# A minibinder against an OmpH family protein

The starting design is an 84-residue helical minibinder that rests mainly on its second and fourth helices. Its target is an OmpH family outer membrane protein from an unclassified Oleiphilus, possibly just one domain of it.

Target: MKVLQYLALVFVLALTSVSANAEVKIGLIDMRAALFSSKAAQAYSDKMVADYKQQDLEVRAVSEAAQKLEMRLQNDAAIMSDSERAKLAADLEEKVQEFRYLKTKLDKALAEKRQEFLEQSRPNLDTVIQKLVEKESLDLILPREAALYAAPGMDYTSQIIEMLDALK

Starting design: SDDEIEEMREIAEDIGSPGAQFRLMRIAGRASKDVLRAFLELFEEELDELEDDDDDDDDDESDIEQLKEGLKDAISVLKAKLSQ

A model of the two together, with the target as the first chain:
Amino acid sequence: MKVLQYLALVFVLALTSVSANAEVKIGLIDMRAALFSSKAAQAYSDKMVADYKQQDLEVRAVSEAAQKLEMRLQNDAAIMSDSERAKLAADLEEKVQEFRYLKTKLDKALAEKRQEFLEQSRPNLDTVIQKLVEKESLDLILPREAALYAAPGMDYTSQIIEMLDALK
Amino acid sequence: SDDEIEEMREIAEDIGSPGAQFRLMRIAGRASKDVLRAFLELFEEELDELEDDDDDDDDDESDIEQLKEGLKDAISVLKAKLSQ
């Protein structure tokens, strides 16, 4: 009876078609580390260090002058008159105020430059994320810090860096 | 080299500032993996010391929090470079 053999075969094939296909593919990315590790970030940083080198040297010179005044107060206090100590303390305070002013001005300018880089980099970051999702068939991307543990291969940060560096 | 190690210490002391962050990113693109590992060890130790020293801080000390955030960002960059 060949009909019973075909029914048994179809039944076995139907049983083998049951599978668990409910896997979700999740990727983890440290987006800030990926962007700031890129060649574009290195090139931007080279330019910022070069463009602000003179302001950086000025801040350092004032800091160094303040340190020298502080050392004189600490080392020579016992042989100074009250008048000499008061003048040196006033000179030190003036240098500290100059340092704070120049440092704050430089930090504000560079913070604005850092923000500018983040904003101009957004389209490239969006592009490589979309390409990664397609390439790896990801269903969800989470920030890396959301996971206490991740199996090897779930972190795509290095691949994002490579894809950023490959863009024209 | 001794020059790179001295620059590492300067960067670590000021890593909450954007200037030090730019200097780190410049060096991270050029430094050997041995130098990057030295940076990572230094920054992880400094972050751990700051987090262990919670009971002496002012409630409104934003400079310490900015330094912690700068260290966390720098550590993440260094780890990403070392994994390439």

On binder helix 2, Phe22 lies among target Tyr44, Ser45, Met48, Leu110, Lys113 and Arg114, while Pro18 meets target Asp107, Leu110 and Ala111. Helix 4 runs past target Ser37. Binder Glu10, Asp14, Arg30 and Asp73 form salt bridges with target Arg60, Lys103, Asp46 and Arg114, respectively.

All structures and outcomes here are computed predictions about the interface, not measurements. Each candidate is built from the current lead, initially the starting design, and compared with it.

## Helix 2, helix 4 and the tail

Problem: What do Ala80Ser and Gln84Ala do to the interaction with the target?

Solution: They are predicted to loosen it. At the binder's tail, Gln84 rests against target Ile161, whereas the shorter alanine finds no lasting partner. Position 80 on helix 4 only grazes the target as either alanine or serine. Lost tail packing may contribute, though the two changes cannot be separated.

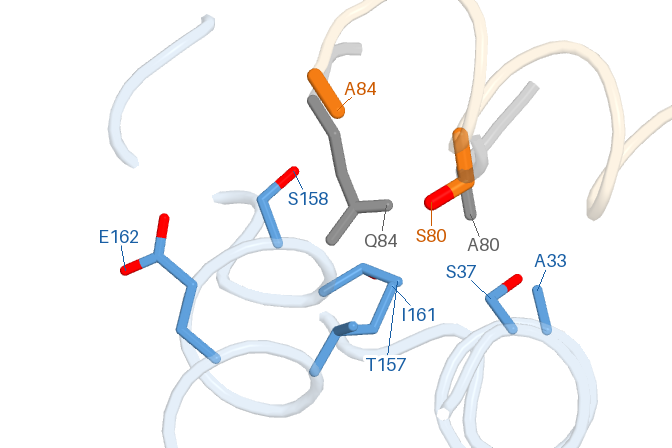
Ala80Ser and Gln84Ala near target Ser37, Thr157 and Ile161, with old side chains gray, new ones orange and target residues blue. These views use one predicted model apiece and draw its polar contacts as dashes; the text goes by what most predictions agree on, which may be fewer bonds.

Problem: What do Arg26Gln and Asp73Tyr do to the binder's affinity?

Solution: Nothing meaningful; predicted affinity holds steady. On helix 2, Gln26 keeps arginine's contact with target Val49 and hydrogen-bonds to target Asp46. On helix 4, Tyr73 trades the salt bridge with target Arg114 for packing against target Phe36. Gains and losses may cancel, and the current lead stays.

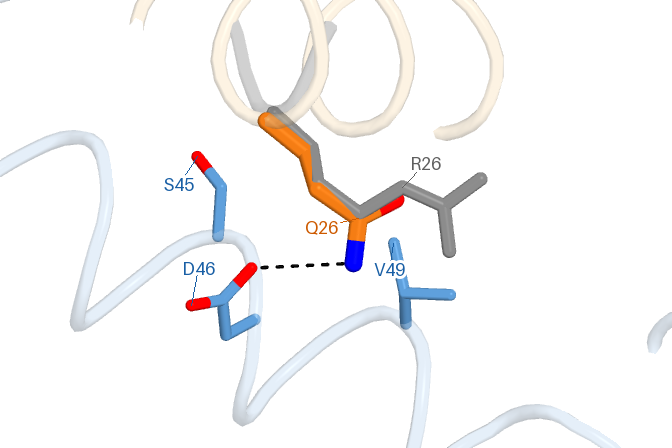
Arg26Gln beside target Ser45, Asp46 and Val49.

Problem: Are Gly19Val and Ser83Gln likely to strengthen binding?

Solution: No, they are predicted to weaken it. Gly19 on helix 2 only brushes target Leu110, while valine settles against both Leu106 and Leu110. Binder Ser17 gains hydrogen bonds to target Lys103 and Asp107, and position 83 stays at the fringe near target Ser158. These contacts do not explain the decline.

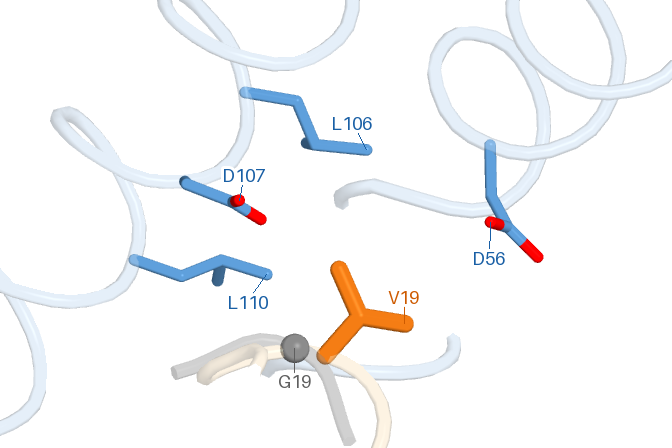
Gly19Val among target Asp56, Leu106, Asp107 and Leu110.

Problem: Is the Arg30Lys and Ser83Ala candidate worth synthesizing for tighter binding?

Solution: Probably not; predicted binding looks unchanged. Lysine preserves the positive charge on helix 2 and its salt bridge with target Asp46. Ala83, like serine, only skims target Ser158.

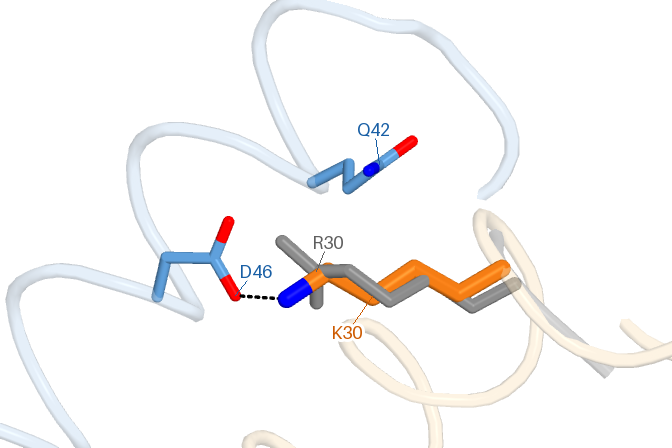
Arg30Lys beside target Gln42 and Asp46.

## Helix 2 and its flanks

Problem: How do Ser17Ala and Phe22Met affect the interaction?

Solution: They are predicted to loosen it greatly, and the binder can no longer be placed reliably. Flexible methionine may not replace the broad ring that sits among target Tyr44, Met48 and Leu110. However, Ser17, in the loop near target Lys103 and Asp107, also loses its hydroxyl, so either change could be responsible.

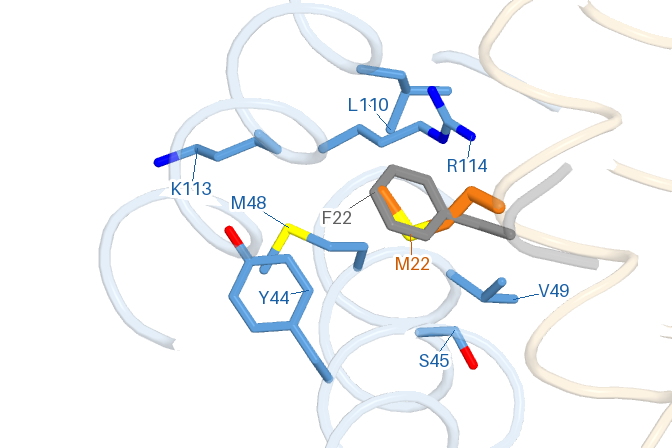
Phe22Met among target Tyr44, Ser45, Met48, Leu110 and Arg114.

Problem: What happens to affinity with Ser17Gly and Ala80Ser?

Solution: Predicted affinity falls sharply, with no dependable bound arrangement. Both original residues touch the target only lightly. The earlier candidate containing Ala80Ser still docked, which casts suspicion on Ser17Gly without isolating it. A serine just before a helix can stabilize its first turn, and glycine may leave that junction too mobile.

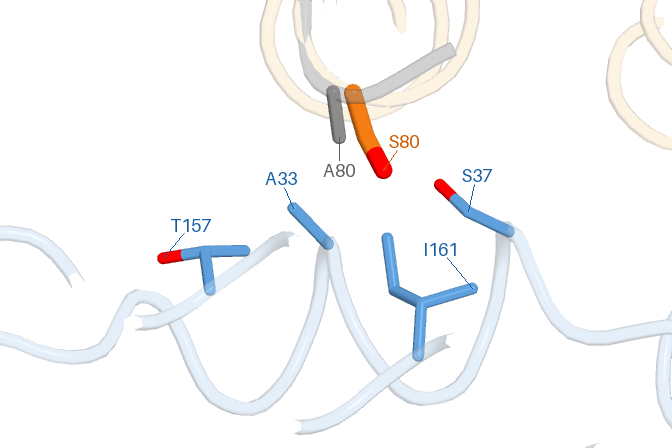
Ala80Ser, overlaid on the current lead's pose, near target Ala33, Ser37, Thr157 and Ile161.

Problem: Are Arg30Lys and Ala38Glu likely to strengthen binding?

Solution: No, the prediction is neutral. This time Lys30 only grazes target Gln42 and Asp46, suggesting that arginine's salt bridge is dispensable. Position 38 on helix 3 has no steady partner before or after, and binder Gln21 gains packing against target Arg114. Neither change is kept.

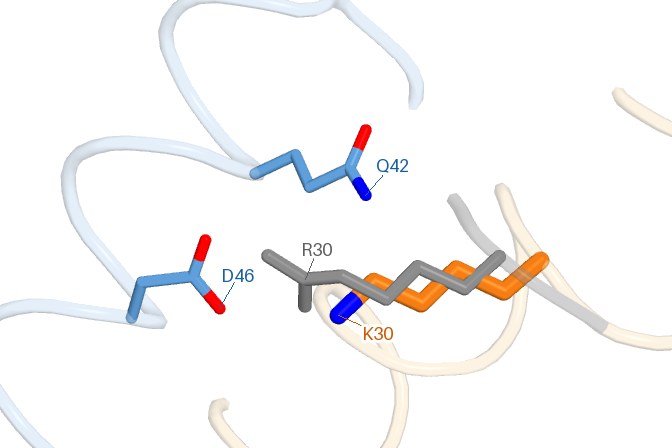
Arg30Lys near target Gln42 and Asp46.

Problem: If tighter binding is the goal, is Phe22Lys with Arg30Asp worth making?

Solution: No, it is predicted to bind far worse, and no trustworthy complex emerges. Lysine brings a charge to the largely nonpolar site of the binder's ring, while aspartate puts a negative charge where arginine paired with target Asp46. Either mismatch could plausibly disrupt docking.

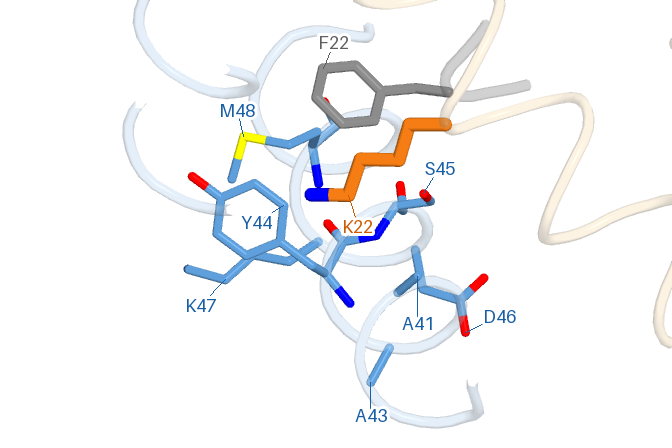
Phe22Lys, overlaid on the current lead's pose, near target Tyr44, Ser45 and Met48.

Problem: What do Gly19Arg and Phe22Leu do to the interaction?

Solution: They loosen the modelled interaction. Arg19 reaches much further than glycine, forming a salt bridge with target Asp56, a backbone hydrogen bond with Asp107 and contacts with Val59 and Leu106. It also approaches the target's like-charged Arg60. Leu22 retains target Ser45, Met48 and Leu110 but loses Tyr44, Lys113 and Arg114. Repulsion, the missing ring or both may outweigh the gains.

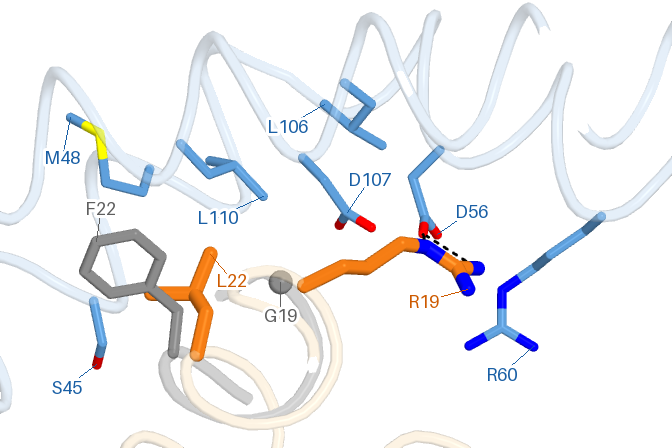
Gly19Arg and Phe22Leu near target Met48, Asp56, Arg60 and Leu110.

## Charged positions on helices 1, 2 and 4

Problem: What do Glu10Arg and Lys81Glu do to affinity?

Solution: They lower predicted affinity steeply, leaving the binder's placement uncertain. Glu10 on helix 1 pairs with target Arg60, so arginine there could turn attraction into repulsion. The other charge reversal replaces a helix 4 lysine that leans on target Ser37. Their separate costs are unknown.

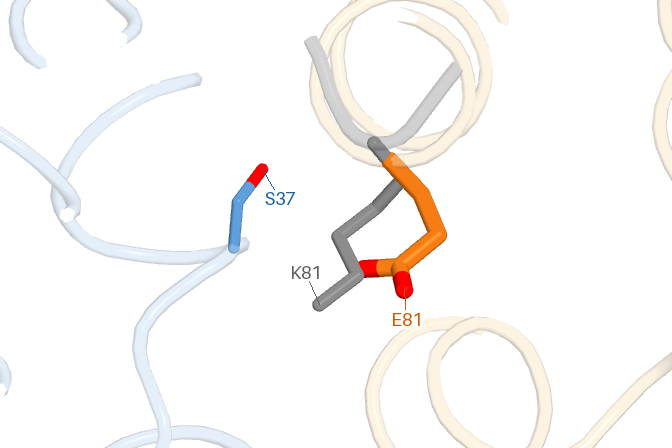
Lys81Glu, overlaid on the current lead's pose, beside target Ser37.

Problem: Are Arg23Trp and Asp73Trp likely to strengthen binding?

Solution: No, they are predicted to weaken it greatly. Trp23 removes a positive charge near target Arg60 but finds no stable contact. Trp73 exchanges the salt bridge with target Arg114 for contact with Phe36, as tyrosine did in a neutral candidate. Elsewhere, binder Glu10 loses target Arg60 and binder Lys81 loses target Ser37, while helix 2 gains contacts. The bulky rings may shift how the binder sits.

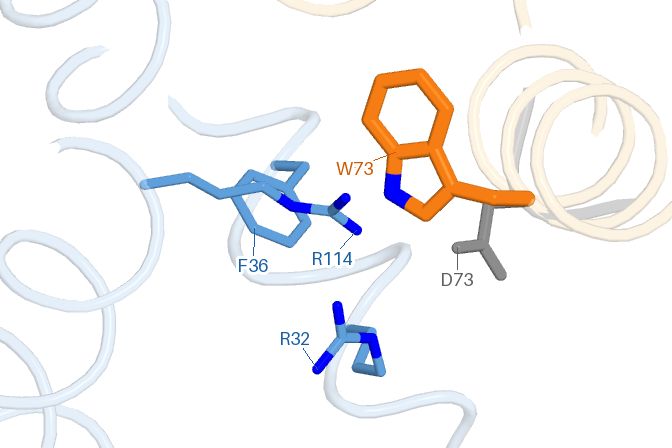
Asp73Trp near target Arg32, Phe36 and Arg114.

## Along the face of helix 2

Problem: Is the Gly19Met and Met25Ile candidate worth synthesizing for tighter binding?

Solution: Yes, it is predicted to bind better and becomes the current lead. Where glycine offered almost nothing, Met19 nestles against target Val49, Tyr52, Asp56 and Leu110. Ile25 keeps methionine's contact with target Phe36 and adds Ala41, Gln42 and Ser45. Broader packing without added charge is a plausible reason, though neither change can be credited alone.

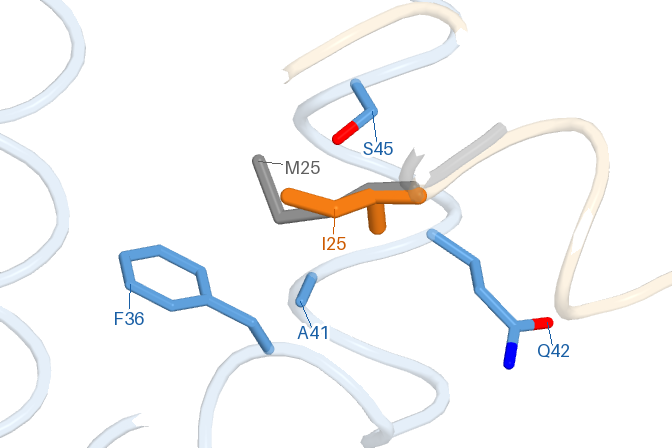
Met25Ile among target Phe36, Ala41, Gln42 and Ser45.

Problem: How do Arg26Ser and Val35Glu affect the interaction?

Solution: They are predicted to tighten it, and both join the current lead. Ser26 replaces arginine's packing against target Asp46 and Val49 with a hydrogen bond to Asp46. Position 35 on helix 3 has no steady target contact in either form.

Helix 4 also changes partners. Binder Val77 gains packing with target Phe36, and binder Val77 and Ser83 gain backbone hydrogen bonds with target Ser37 and Ser158, respectively. Meanwhile, binder Ile25, Asp73 and Ser76 lose their links to target Gln42, Arg114 and Asp30. Gln26 also bonded to target Asp46 in a neutral candidate, so this resettling may matter more than that bond.

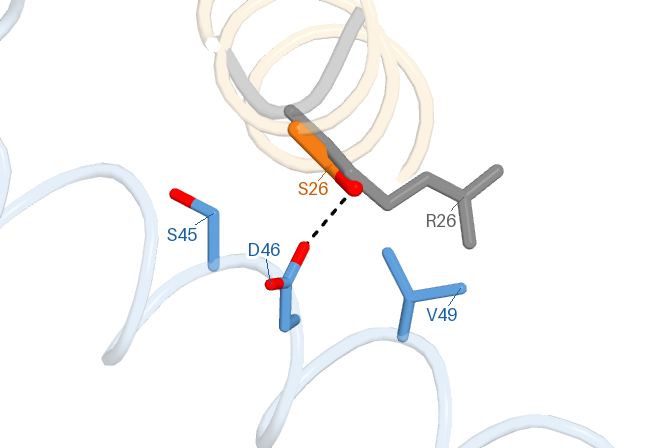
Arg26Ser beside target Ser45, Asp46 and Val49.

Problem: What do Gln21Asn and Ile25Arg do to affinity?

Solution: Computed affinity drops a long way. Asn21 loses glutamine's light touch on target Arg114. Arg25 still meets target Phe36, but gives up Ala41 and Ser45 and brings a positive charge near target Arg114. Binder Val77, Ser83 and Gln84 also lose contacts. Repulsion and poorer packing probably contribute.

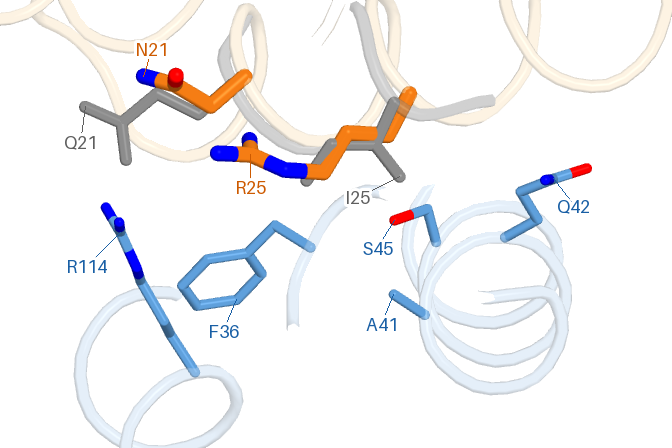
Ile25Arg and Gln21Asn near target Phe36, Ala41, Ser45 and Arg114.

Problem: Are Phe22Arg and Ser26Ala likely to strengthen binding?

Solution: No, much weaker binding is expected, and the model finds no convincing fit. Arginine substitutes a charge for the ring beside target Met48, Leu110 and Arg114, and alanine cannot make serine's hydrogen bond to target Asp46. The result agrees with the other replacements of binder Phe22.

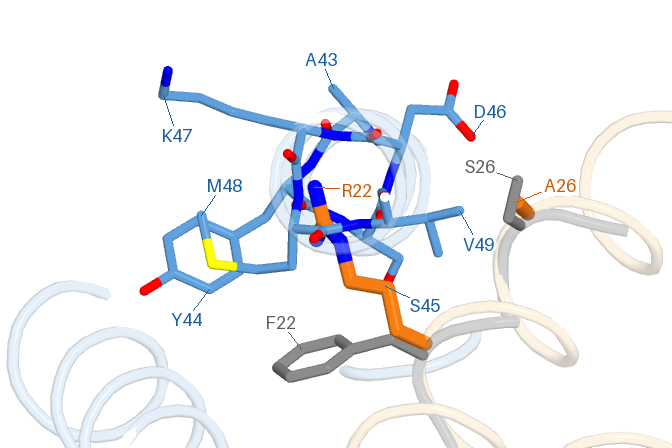
Phe22Arg and Ser26Ala, overlaid on the current lead's pose, near target Tyr44, Asp46 and Met48.

Problem: Is Gln21Trp with Gly29Ala worth making for tighter binding?

Solution: Probably not; modelled binding is about the same. Gln21 and Gly29 only brush target Arg114 and Gln42, whereas Trp21 lies against target Phe36 and Ala29 against target Gln42. Binder Pro18 and Val77 gain packing too, but hydrogen bonds to target Ser37 and Ser158 disappear. The exchange seems to balance, and neither change is kept.

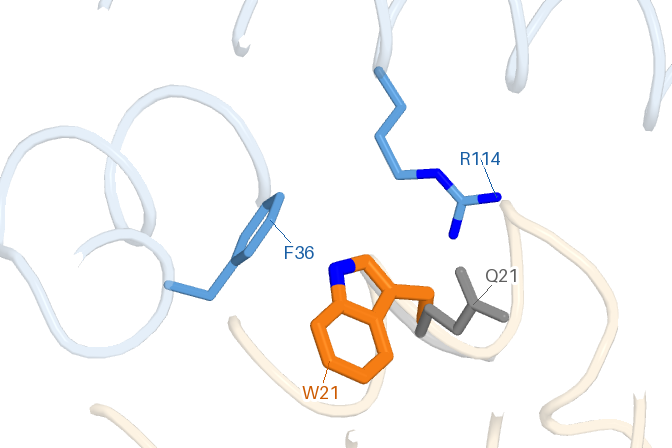
Gln21Trp near target Phe36 and Arg114.

## The whole interface

The best design carries Gly19Met, Met25Ile, Arg26Ser and Val35Glu. It is predicted to bind far better than the start, with a confidently modelled interface.

Final design: SDDEIEEMREIAEDIGSPMAQFRLISIAGRASKDELRAFLELFEEELDELEDDDDDDDDDESDIEQLKEGLKDAISVLKAKLSQ

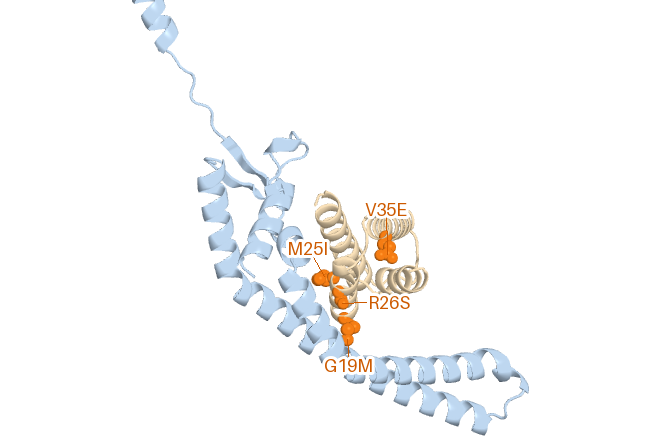
The final complex, with the target pale blue, the binder pale orange and side chains that differ from the start as orange spheres.

Because every candidate pairs two changes, preferences at single positions are inferences. The predictions favor a nonpolar face on binder helix 2. Pro18 lies by target Leu110, a long, uncharged Met19 reaches target Val49 and Tyr52, aromatic Phe22 sits against target Tyr44 and Met48, and Ile25 covers target Phe36 and Ala41.

Around that face, they favor a small hydrogen-bonding residue at binder position 26 and accept arginine or lysine at 30, both facing target Asp46. Binder Val77, Lys81, Ser83 and Gln84 supply a second patch of packing and hydrogen bonds along target Phe36, Ser37, Ser158 and Ile161.

The predictions argue against replacing binder Phe22 or Ser17, reversing interface charges, adding positive charge near target Arg60 or Arg114, and placing tryptophans at binder positions 23 and 73 together. They favor added packing on helix 2 that leaves helix 4 and the tail engaged.